# Supplementary Note: Side-Chain Substitutions in a Nanobody Against a Fungal A/B Barrel Protein

The target was the stress-response A/B barrel domain-containing protein from *Rhizoctonia solani*.

Target sequence: MIIHCVLFKINDGDEEYKKKIRAAIEAALRAVPTISKEAEFGPPISLGDSKEYDFALIARFPDRTALDAYAKDPKHEEAKEKVIYPNVKREETIVYDLEYGANSEA

Starting nanobody, numbered sequentially along the chain: EVKLVESGGGLVQPGGSLRLSCAASGSISNLPIMGWYRQTPGKQRDLVADILNSGYTTYGDSVKGRFTISRDNTKNTVYLQMNSLKPEDTAVYYCYGLARGGAEYWGQGTQVTVSS

The two are predicted to dock like this:
């Protein structure tokens, strides 16, 4: 089982702009056929404790093959190009993938 | 500063089509979000559709599959193609723009009436 964890910093702007971008990111990524149906999205409870990361995705995949299929999905590329990259500080995005049962506590 | 002017509203029979246009007096390339809202008397404005500068679109549930938003940044114009119109689509339709700094721009509204 894999947990795919992504932390986004949305470009500087007003909170109304950021709310629209968060909604667009969630909608675009949920439309990717290969994403986990149990994917969760949300802003942090406290922005100060979150080091100014203001939106996150947590998704579960059964194995690395499923994660790779998502990573290569043309709809995932479309979401990145049309929604994420224009509105998110790409160089500050954190991707943290962990596998448990196989790689944890080794 | 941007001024938005809607056109294309009118009276149409159920099942019919209309195309709304929103002409901007200034460049819309600096408006990351544009869209259409609609309002019936005594109610708040409801989202019909949003379009990002990149062309990515979002629709309200009641119009999904029937309406199409598009944006032409070179003409400073946003469009709403409305197909399969129903009486419940009767409303004043407003063009909307949101700047990254939070400035909101609204058109004057155009009436759409779907009736026999």
């Amino acid at each position: 089982m894999i947990i795919h964890c992504v932390l986004f910093k949305i470009n500087d702007g007003d909170e109304e702009y950021k709310k629209k971008i968060r909604a667009a990111i969630e909608a675009a990524l949920r439309a990717v056929p290969t994403i986990s149906k149990e994917a969760e999205f949300g802003p942090p409870i406290s922005l100060g404790d979150s080091k100014e990361y203001d939106f996150a995705l947590i998704a579960r995949f059964p194995d690395r093959t499923a994660l790779d299929a998502y990573a290569k999905d043309p709809k995932h590329e479309e979401a990145k190009e049309k929604v994420i990259y224009p509105n998110v500080k790409r160089e500050e995005t954190i991707v943290y993938d962990l596998e448990y049962g196989a790689n944890s506590e080794a | 500063e941007v001024k938005l002017v809607e056109s294309g509203g009118g009276l149409v029979q159920p099942g019919g089509s209309l195309r709304l246009s929103c002409a901007a007096s200034g460049s819309i390339s600096n408006l990351p979000i544009m869209g259409w809202y609609r309002q019936t008397p005594g109610k708040q404005r409801d989202l019909v559709a949003d379009i990002l500068n990149s062309g990515y679109t979002t629709y309200g549930d009641s119009v999904k599959g029937r309406f199409t938003i598009s944006r032409d940044n070179t003409k400073n114009t946003v469009y709403l193609q409305m197909n399969s119109l129903k009486p419940e689509d009767t409303a004043v339709y407003y063009c909307y723009g949101l700047a990254r700094g939070g400035a909101e721009y609204w058109g004057q509204g155009t009436q759409v009436t779907v009736s026999s």

Structures and effects on binding alike were computed from modelled interfaces; none was measured by experiment.

## Arg100Met

The first mutant replaced Arg100 in CDR3 of the starting design, the initial baseline. Arg100 packed against target Asn11 and Tyr17, and its side chain hydrogen-bonded to the backbone of Asp12. Its own backbone was paired with that of Asp14. Provided Arg100Met was present, the binder's hold on the target was predicted to loosen greatly, and the baseline stood. Met100 could not be placed reliably. Methionine is uncharged, so a likely cause was the loss of positive charge beside two target aspartates.

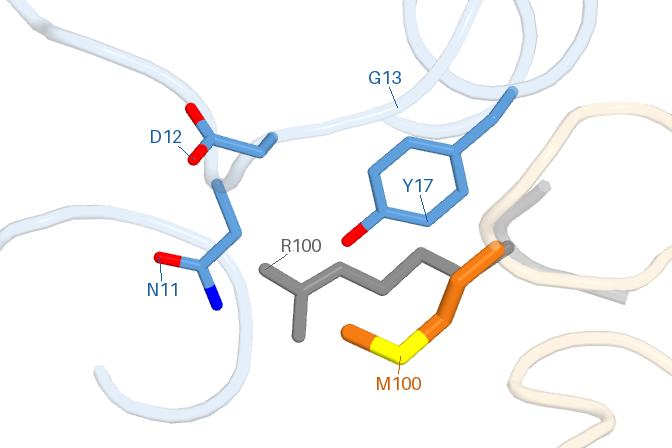
Close-up of Arg100Met near target Asn11, Asp12, Gly13 and Tyr17, with the old side chain in gray, the new one in orange and the target residues in blue. These views use one predicted model apiece and draw its polar contacts as dashes; the text goes by what most predictions agree on, which may be fewer bonds.

## Asp50Ser + Arg100Tyr

This mutant changed two loops of the starting design. Asp50 in CDR2 formed a salt bridge with target Lys20, while Arg100 made the contacts with Asn11, Asp12, Asp14 and Tyr17 described above. Together, the substitutions seemed to diminish predicted affinity by a large margin, and the baseline was unchanged. Neither new residue had a dependable modelled position. Both replacements removed a charge that faced an opposite charge on the target, which may explain the loss, but their shares could not be separated.

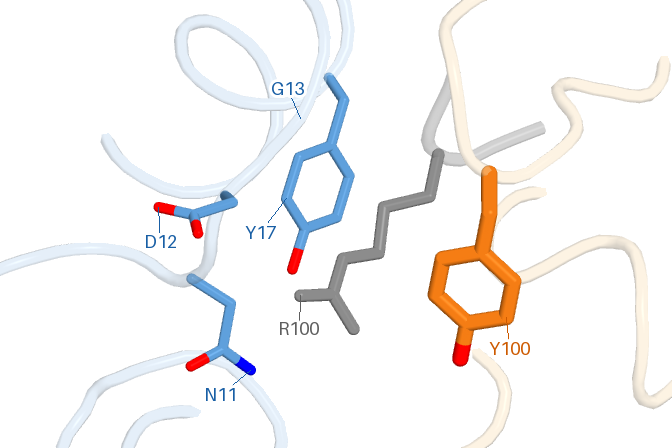
Close-up of Arg100Tyr, laid onto the earlier design's pose, near target Asn11, Asp12, Gly13 and Tyr17.

## Leu98Pro + Arg100Lys

Both substitutions fell in CDR3 of the starting design. Leu98 packed against target Glu16, and Arg100 held its position among Asn11, Asp12, Asp14 and Tyr17. The Leu98Pro + Arg100Lys variant of the binder was predicted to lose much affinity, so the starting design remained the baseline. The contacts of Pro98 and Lys100 could not be read with confidence. Lysine preserved the positive charge, so charge at position 100 was perhaps not sufficient by itself, although the proline may have caused the damage.

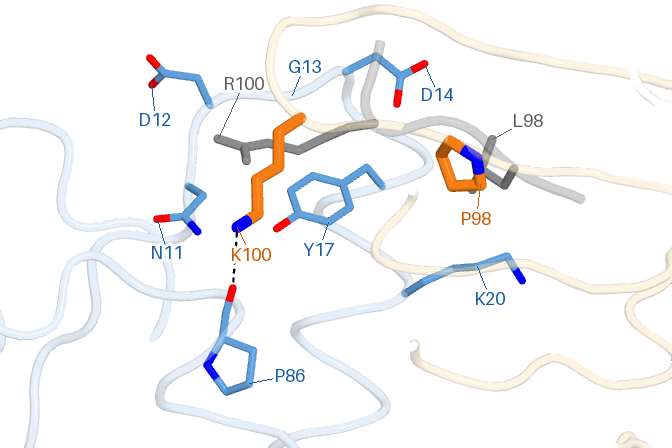
Close-up of Leu98Pro and Arg100Lys near target Asn11, Asp12, Asp14, Tyr17 and Lys20.

## Arg100Leu

Here Arg100 alone was replaced in the starting design, putting at stake its packing on target Asn11 and Tyr17 and its hydrogen bond to the Asp12 backbone. The predicted effect of Arg100Leu on binding was strongly detrimental, and the baseline was retained. Leu100 had no trustworthy placement. Like methionine, leucine offers neither charge nor hydrogen-bonding groups in its side chain, a plausible reason for its poor match to this polar, acidic loop.

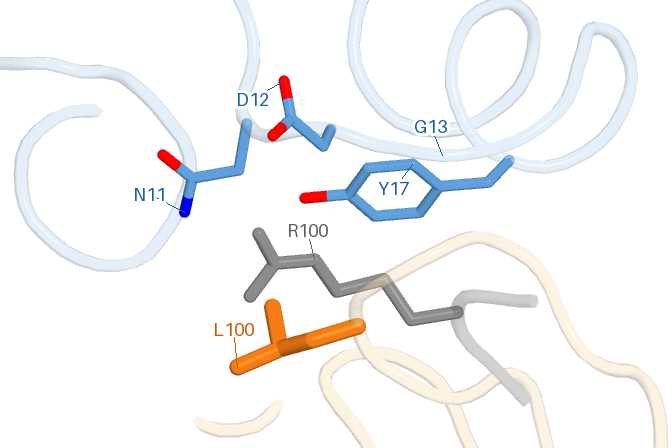
Close-up of Arg100Leu near target Asn11, Asp12, Gly13 and Tyr17.

## Asp50Ala

This mutant isolated position 50 in the starting design, where Asp50 formed a salt bridge with Lys20 on a target helix. The predicted affinity conferred by Asp50Ala trailed that of the running best by a plain margin, and the baseline did not change. The model gave no reliable position for Ala50. Alanine cannot form a salt bridge, so the loss of charge pairing with Lys20 probably contributed.

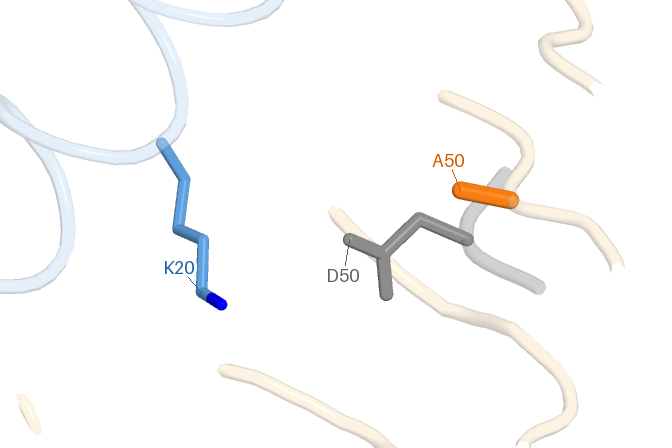
Close-up of Asp50Ala near target Lys20.

## Leu98Ile

Leu98 of the starting design, in CDR3, packed against target Glu16. The substitution kept a nonpolar side chain of the same size but moved its branch point. Provided Leu98Ile was present, the binder's hold on the target was expected to loosen greatly; the starting design stayed the baseline. The arrangement of Ile98 was uncertain. Since size and polarity barely changed, side-chain shape may have mattered here, but the contacts did not establish this.

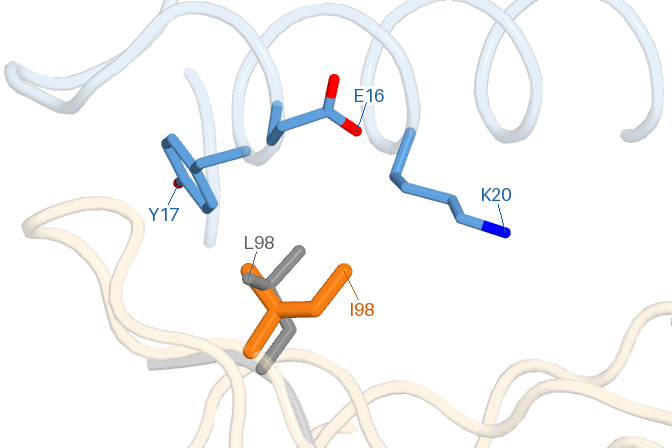
Close-up of Leu98Ile near target Glu16, Tyr17 and Lys20.

## Tyr56Phe + Ala99Arg

In the starting design, CDR2 residue Tyr56 packed on target Ala28, Lys82 and Val83, and its side chain hydrogen-bonded to the Ala28 backbone. Ala99 in CDR3 made only marginal contact with Tyr17. Tyr56Phe + Ala99Arg seemed to enhance predicted affinity plainly, and this mutant became the new baseline.

Phe56 packed on Ala24, Ala27, Ala28 and Val83, while Arg99 stayed at the margin of Tyr17. Elsewhere, Asp50 packed on Lys20, Leu52 on Ala24, and Tyr96 hydrogen-bonded to Lys20. Phenylalanine's nonpolar ring suited the alanine- and valine-lined surface, which may have offset the lost hydrogen bond, but credit was shared with Ala99Arg.

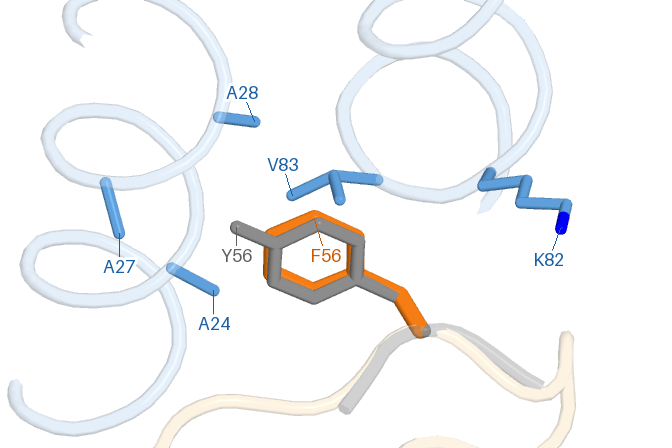
Close-up of Tyr56Phe near target Ala24, Ala27, Ala28, Lys82 and Val83.

## Ile33Trp + Arg100Lys

In the new baseline, CDR1 residue Ile33 packed against target Tyr17, Lys20 and Ile21. Arg100 packed on Asn11, Asp12 and Tyr17 and kept its hydrogen bonds to Asp12 and Asp14. The Ile33Trp + Arg100Lys variant was predicted to lose a great deal of affinity and was not carried forward. Neither replacement settled into a well-supported position. Tryptophan's much greater bulk may have been hard to accommodate, but Arg100Lys could equally have contributed.

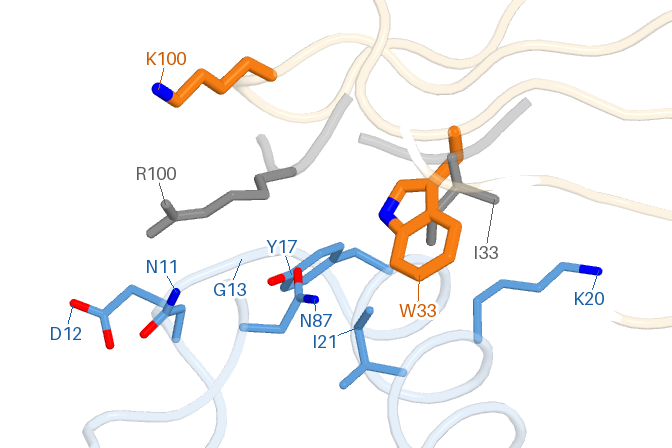
Close-up of Ile33Trp and Arg100Lys, laid onto the earlier design's pose, near target Asn11, Asp12, Tyr17, Lys20 and Ile21.

## Thr58Pro

Thr58, near the end of CDR2, only grazed target Ala27 in the Phe56/Arg99 baseline. The predicted effect of Thr58Pro on binding was plainly detrimental, and that baseline was kept. Pro58 did pack on Ala24, but Leu52 lost its packing on the same alanine and Tyr96 lost its hydrogen bond to Lys20. The loss of that polar contact may have outweighed the local gain.

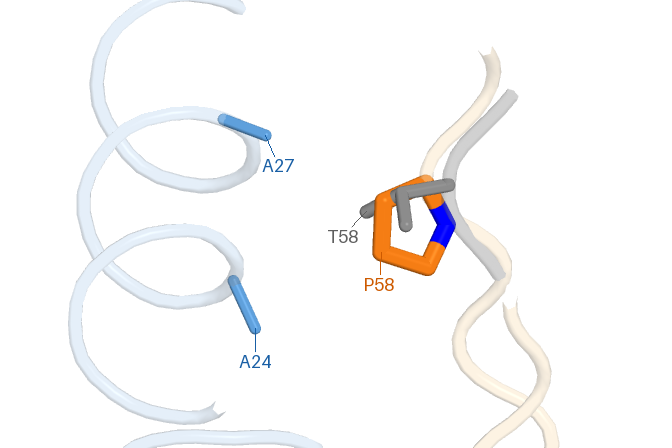
Close-up of Thr58Pro near target Ala24 and Ala27.

## Thr57Ala

The neighboring CDR2 residue, Thr57, had no steady contact with the target in the same baseline. The predicted affinity conferred by Thr57Ala plainly exceeded that of the running best, and the mutant became the baseline. Ala57 also lacked steady contact, and Leu52 no longer packed on Ala24. The contacts therefore did not explain the gain.

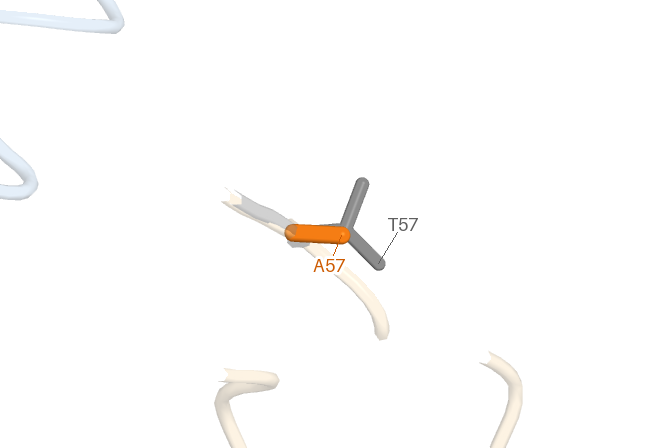
Close-up of Thr57Ala, with no target residue close enough to be drawn.

## Leu98Thr

In the Ala57-containing baseline, Leu98 packed on both Glu16 and Tyr17 of the target. Provided Leu98Thr was present, the binder's predicted hold on the target loosened greatly, and the baseline was retained. Thr98 made only slight contact with Asp14, and the packing on Glu16 and Tyr17 was gone. Threonine is smaller and more polar than leucine, which probably left this contact poorly filled.

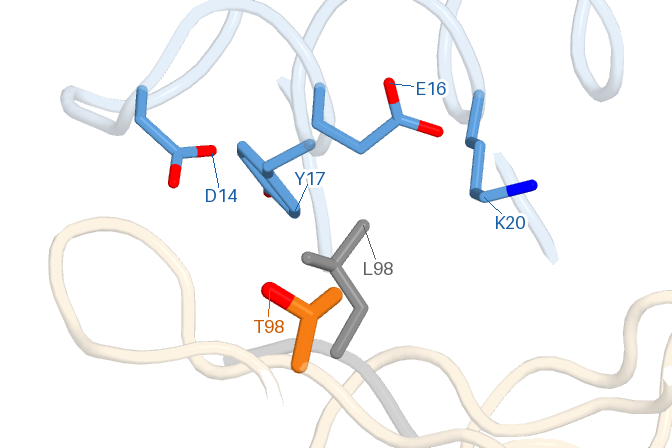
Close-up of Leu98Thr near target Asp14, Glu16, Tyr17 and Lys20.

## Asp50Glu

Asp50 packed on Lys20 and formed a salt bridge with it in the same baseline. Asp50Glu seemed to leave predicted affinity about intact, and the Asp50 version remained the baseline. Glu50 reproduced both contacts. Leu98 gained packing on Lys20, while Ile33 lost its packing on Tyr17. Retention of the negative charge probably explained why the longer side chain was tolerated.

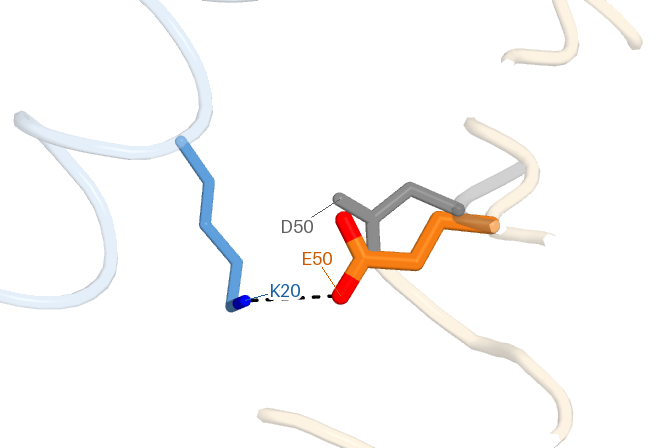
Close-up of Asp50Glu near target Lys20.

## Ser54Asn + Phe56Met

Both positions lay in CDR2. In the unchanged baseline, Ser54 packed on target Lys82 and its side chain hydrogen-bonded to that residue's backbone, while Phe56 covered Ala24, Ala27, Ala28 and Val83. The Ser54Asn + Phe56Met variant was predicted to lose affinity heavily, so it was set aside. The new contacts were too uncertain to interpret. Methionine is nonpolar but lacks an aromatic ring, a possible factor, although the larger Asn54 may also have been harmful.

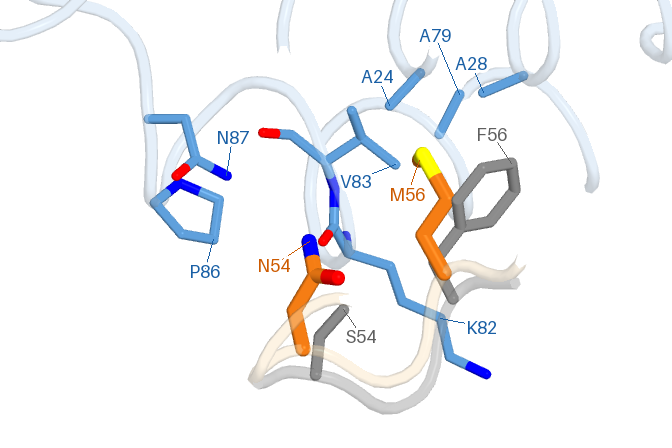
Close-up of Ser54Asn and Phe56Met, laid onto the earlier design's pose, near target Ala24, Ala28, Lys82 and Val83.

## Leu31Ile + Thr58Val

In the same baseline, CDR1 residue Leu31 had no steady target contact, and Thr58 in CDR2 lightly touched Ala24 and Ala27. The predicted effect of Leu31Ile + Thr58Val on binding was plainly favorable, and the mutant became the baseline. Ile31 remained without steady contact, whereas Val58 packed on Ala24. Ile33 lost its packing on Tyr17. Valine's nonpolar side chain suited the alanine surface, a likely contribution, but Leu31Ile was not tested separately.

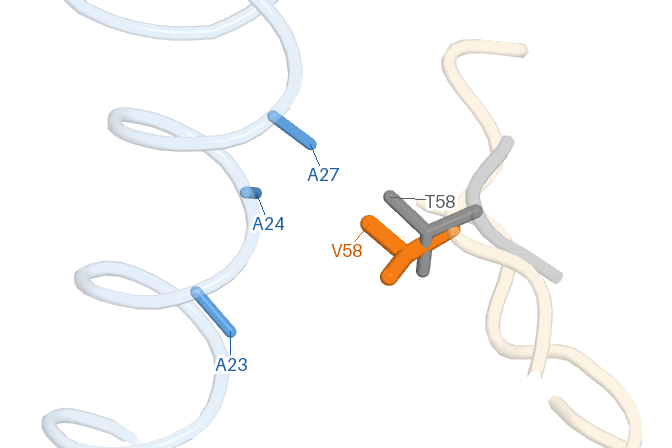
Close-up of Thr58Val near target Ala23, Ala24 and Ala27.

## Asp50Glu + Phe56Leu

In the Ile31/Val58 baseline, Asp50 paired with Lys20 and Phe56 packed on Ala24, Ala27, Ala28 and Val83. The predicted affinity conferred by Asp50Glu + Phe56Leu trailed that of the running best by a large margin, and the baseline held. Neither side chain could be positioned confidently. Because Asp50Glu had been nearly neutral alone in the preceding baseline, suspicion fell on Phe56Leu, which removed the aromatic ring. An effect of the combination remained possible.

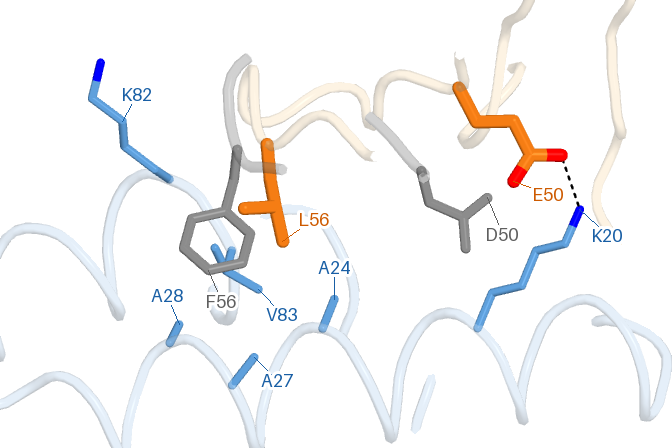
Close-up of Asp50Glu and Phe56Leu near target Lys20, Ala24, Ala27, Ala28 and Val83.

## Tyr96Ser + Gly102Ile

These CDR3 residues sat at the edge of the interface in the current baseline: Tyr96 grazed Glu16 and Lys20, and Gly102 grazed Asp14. Provided Tyr96Ser + Gly102Ile was present, the binder's hold on the target was predicted to loosen plainly, and the baseline was kept. Ser96 lost steady contact and Ile102 still only grazed Asp14. Leu98 gained packing on Lys20, but Arg100 lost its backbone pairing with Asp14, a possible cause of the decline.

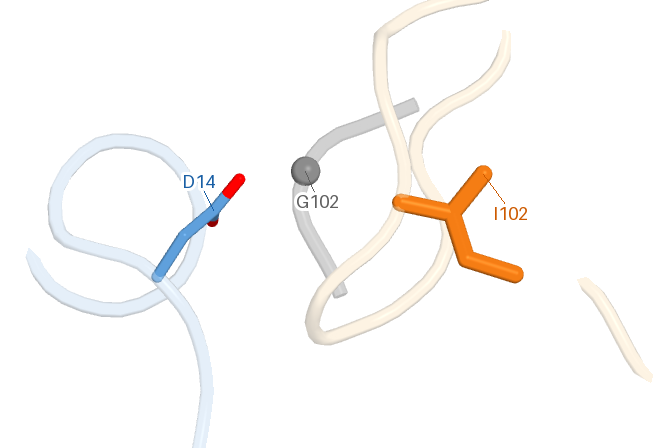
Close-up of Gly102Ile near target Asp14.

## Leu98Phe

Leu98 packed on Glu16 and Tyr17 in the same baseline. Leu98Phe seemed to diminish predicted affinity greatly, and leucine was retained. Phe98 packed on Asp14 as well as Glu16 and Tyr17, and Tyr96 gained packing on Lys20. The added contacts did not explain the loss; the larger aromatic ring may have fitted at some cost that they did not reveal.

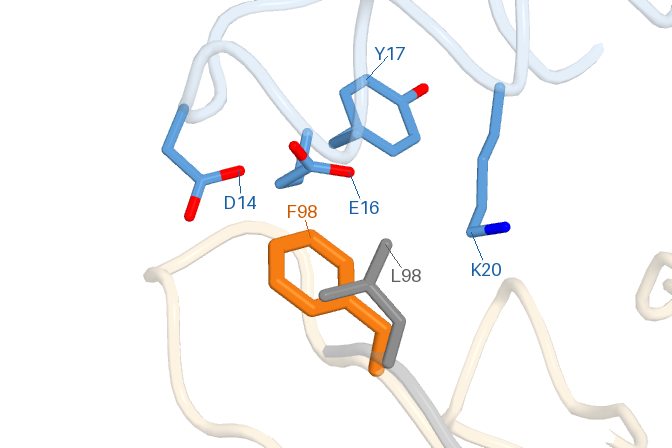
Close-up of Leu98Phe near target Asp14, Glu16, Tyr17 and Lys20.

## Tyr96Pro + Gly102Met

The same two edge positions were replaced in the unchanged baseline, where Tyr96 lightly met Glu16 and Lys20 and Gly102 lightly met Asp14. The Tyr96Pro + Gly102Met variant was predicted to lose much affinity, and the baseline remained in place. Pro96 had no steady contact, and Met102 stayed marginal at Asp14. Ile33 gained packing on Tyr17 and Ile21, but Leu98 lost its packing on Glu16 and Tyr17, and Arg100 lost its packing on Asn11. These losses probably contributed, though neither substitution could be blamed individually.

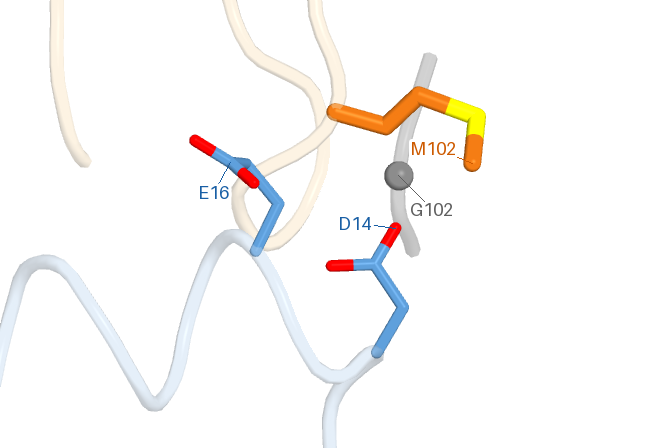
Close-up of Gly102Met near target Asp14 and Glu16.

## Overall Best Design

The overall best was the mutant carrying Leu31Ile + Tyr56Phe + Thr57Ala + Thr58Val + Ala99Arg. Its predicted affinity was far better than that of the starting design.

Final nanobody sequence: EVKLVESGGGLVQPGGSLRLSCAASGSISNIPIMGWYRQTPGKQRDLVADILNSGFAVYGDSVKGRFTISRDNTKNTVYLQMNSLKPEDTAVYYCYGLRRGGAEYWGQGTQVTVSS

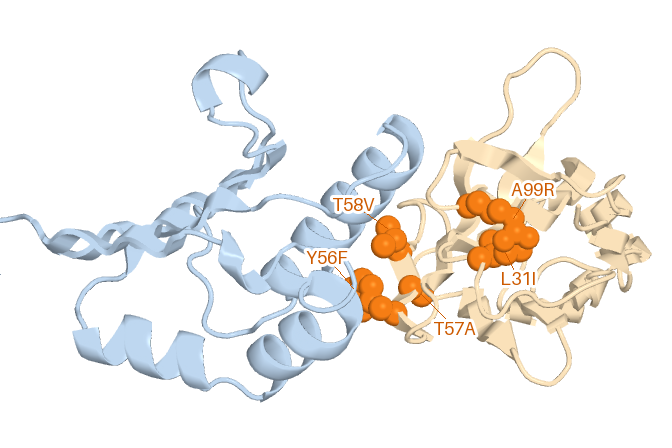
The whole final complex, with the target in pale blue, the binder in pale orange and the side chains that differ from the start as orange spheres.

## What This Target Wants from a Binder

The predictions favored three linked regions. At position 100, arginine suited the target loop containing Asn11, Asp12 and Asp14; uncharged replacements fared badly, and lysine failed in both combinations tested. At position 98, leucine was preferred over isoleucine, threonine and phenylalanine, so neither polarity nor extra bulk was advisable there.

At position 50, an acidic side chain was favored opposite Lys20, with aspartate and glutamate nearly equivalent. Against the helical surface of Ala24, Ala27, Ala28 and Val83, phenylalanine at position 56 appeared best, and its aromatic ring seemed worth keeping, although every test there included a second substitution. Valine at position 58 was favored alongside Leu31Ile, while proline was not. Alanine at position 57 helped without a visible contact.

Caution was also favored at positions 33, 54, 96 and 102: changes there accompanied losses, but only in pairs, so their individual contributions remained unresolved.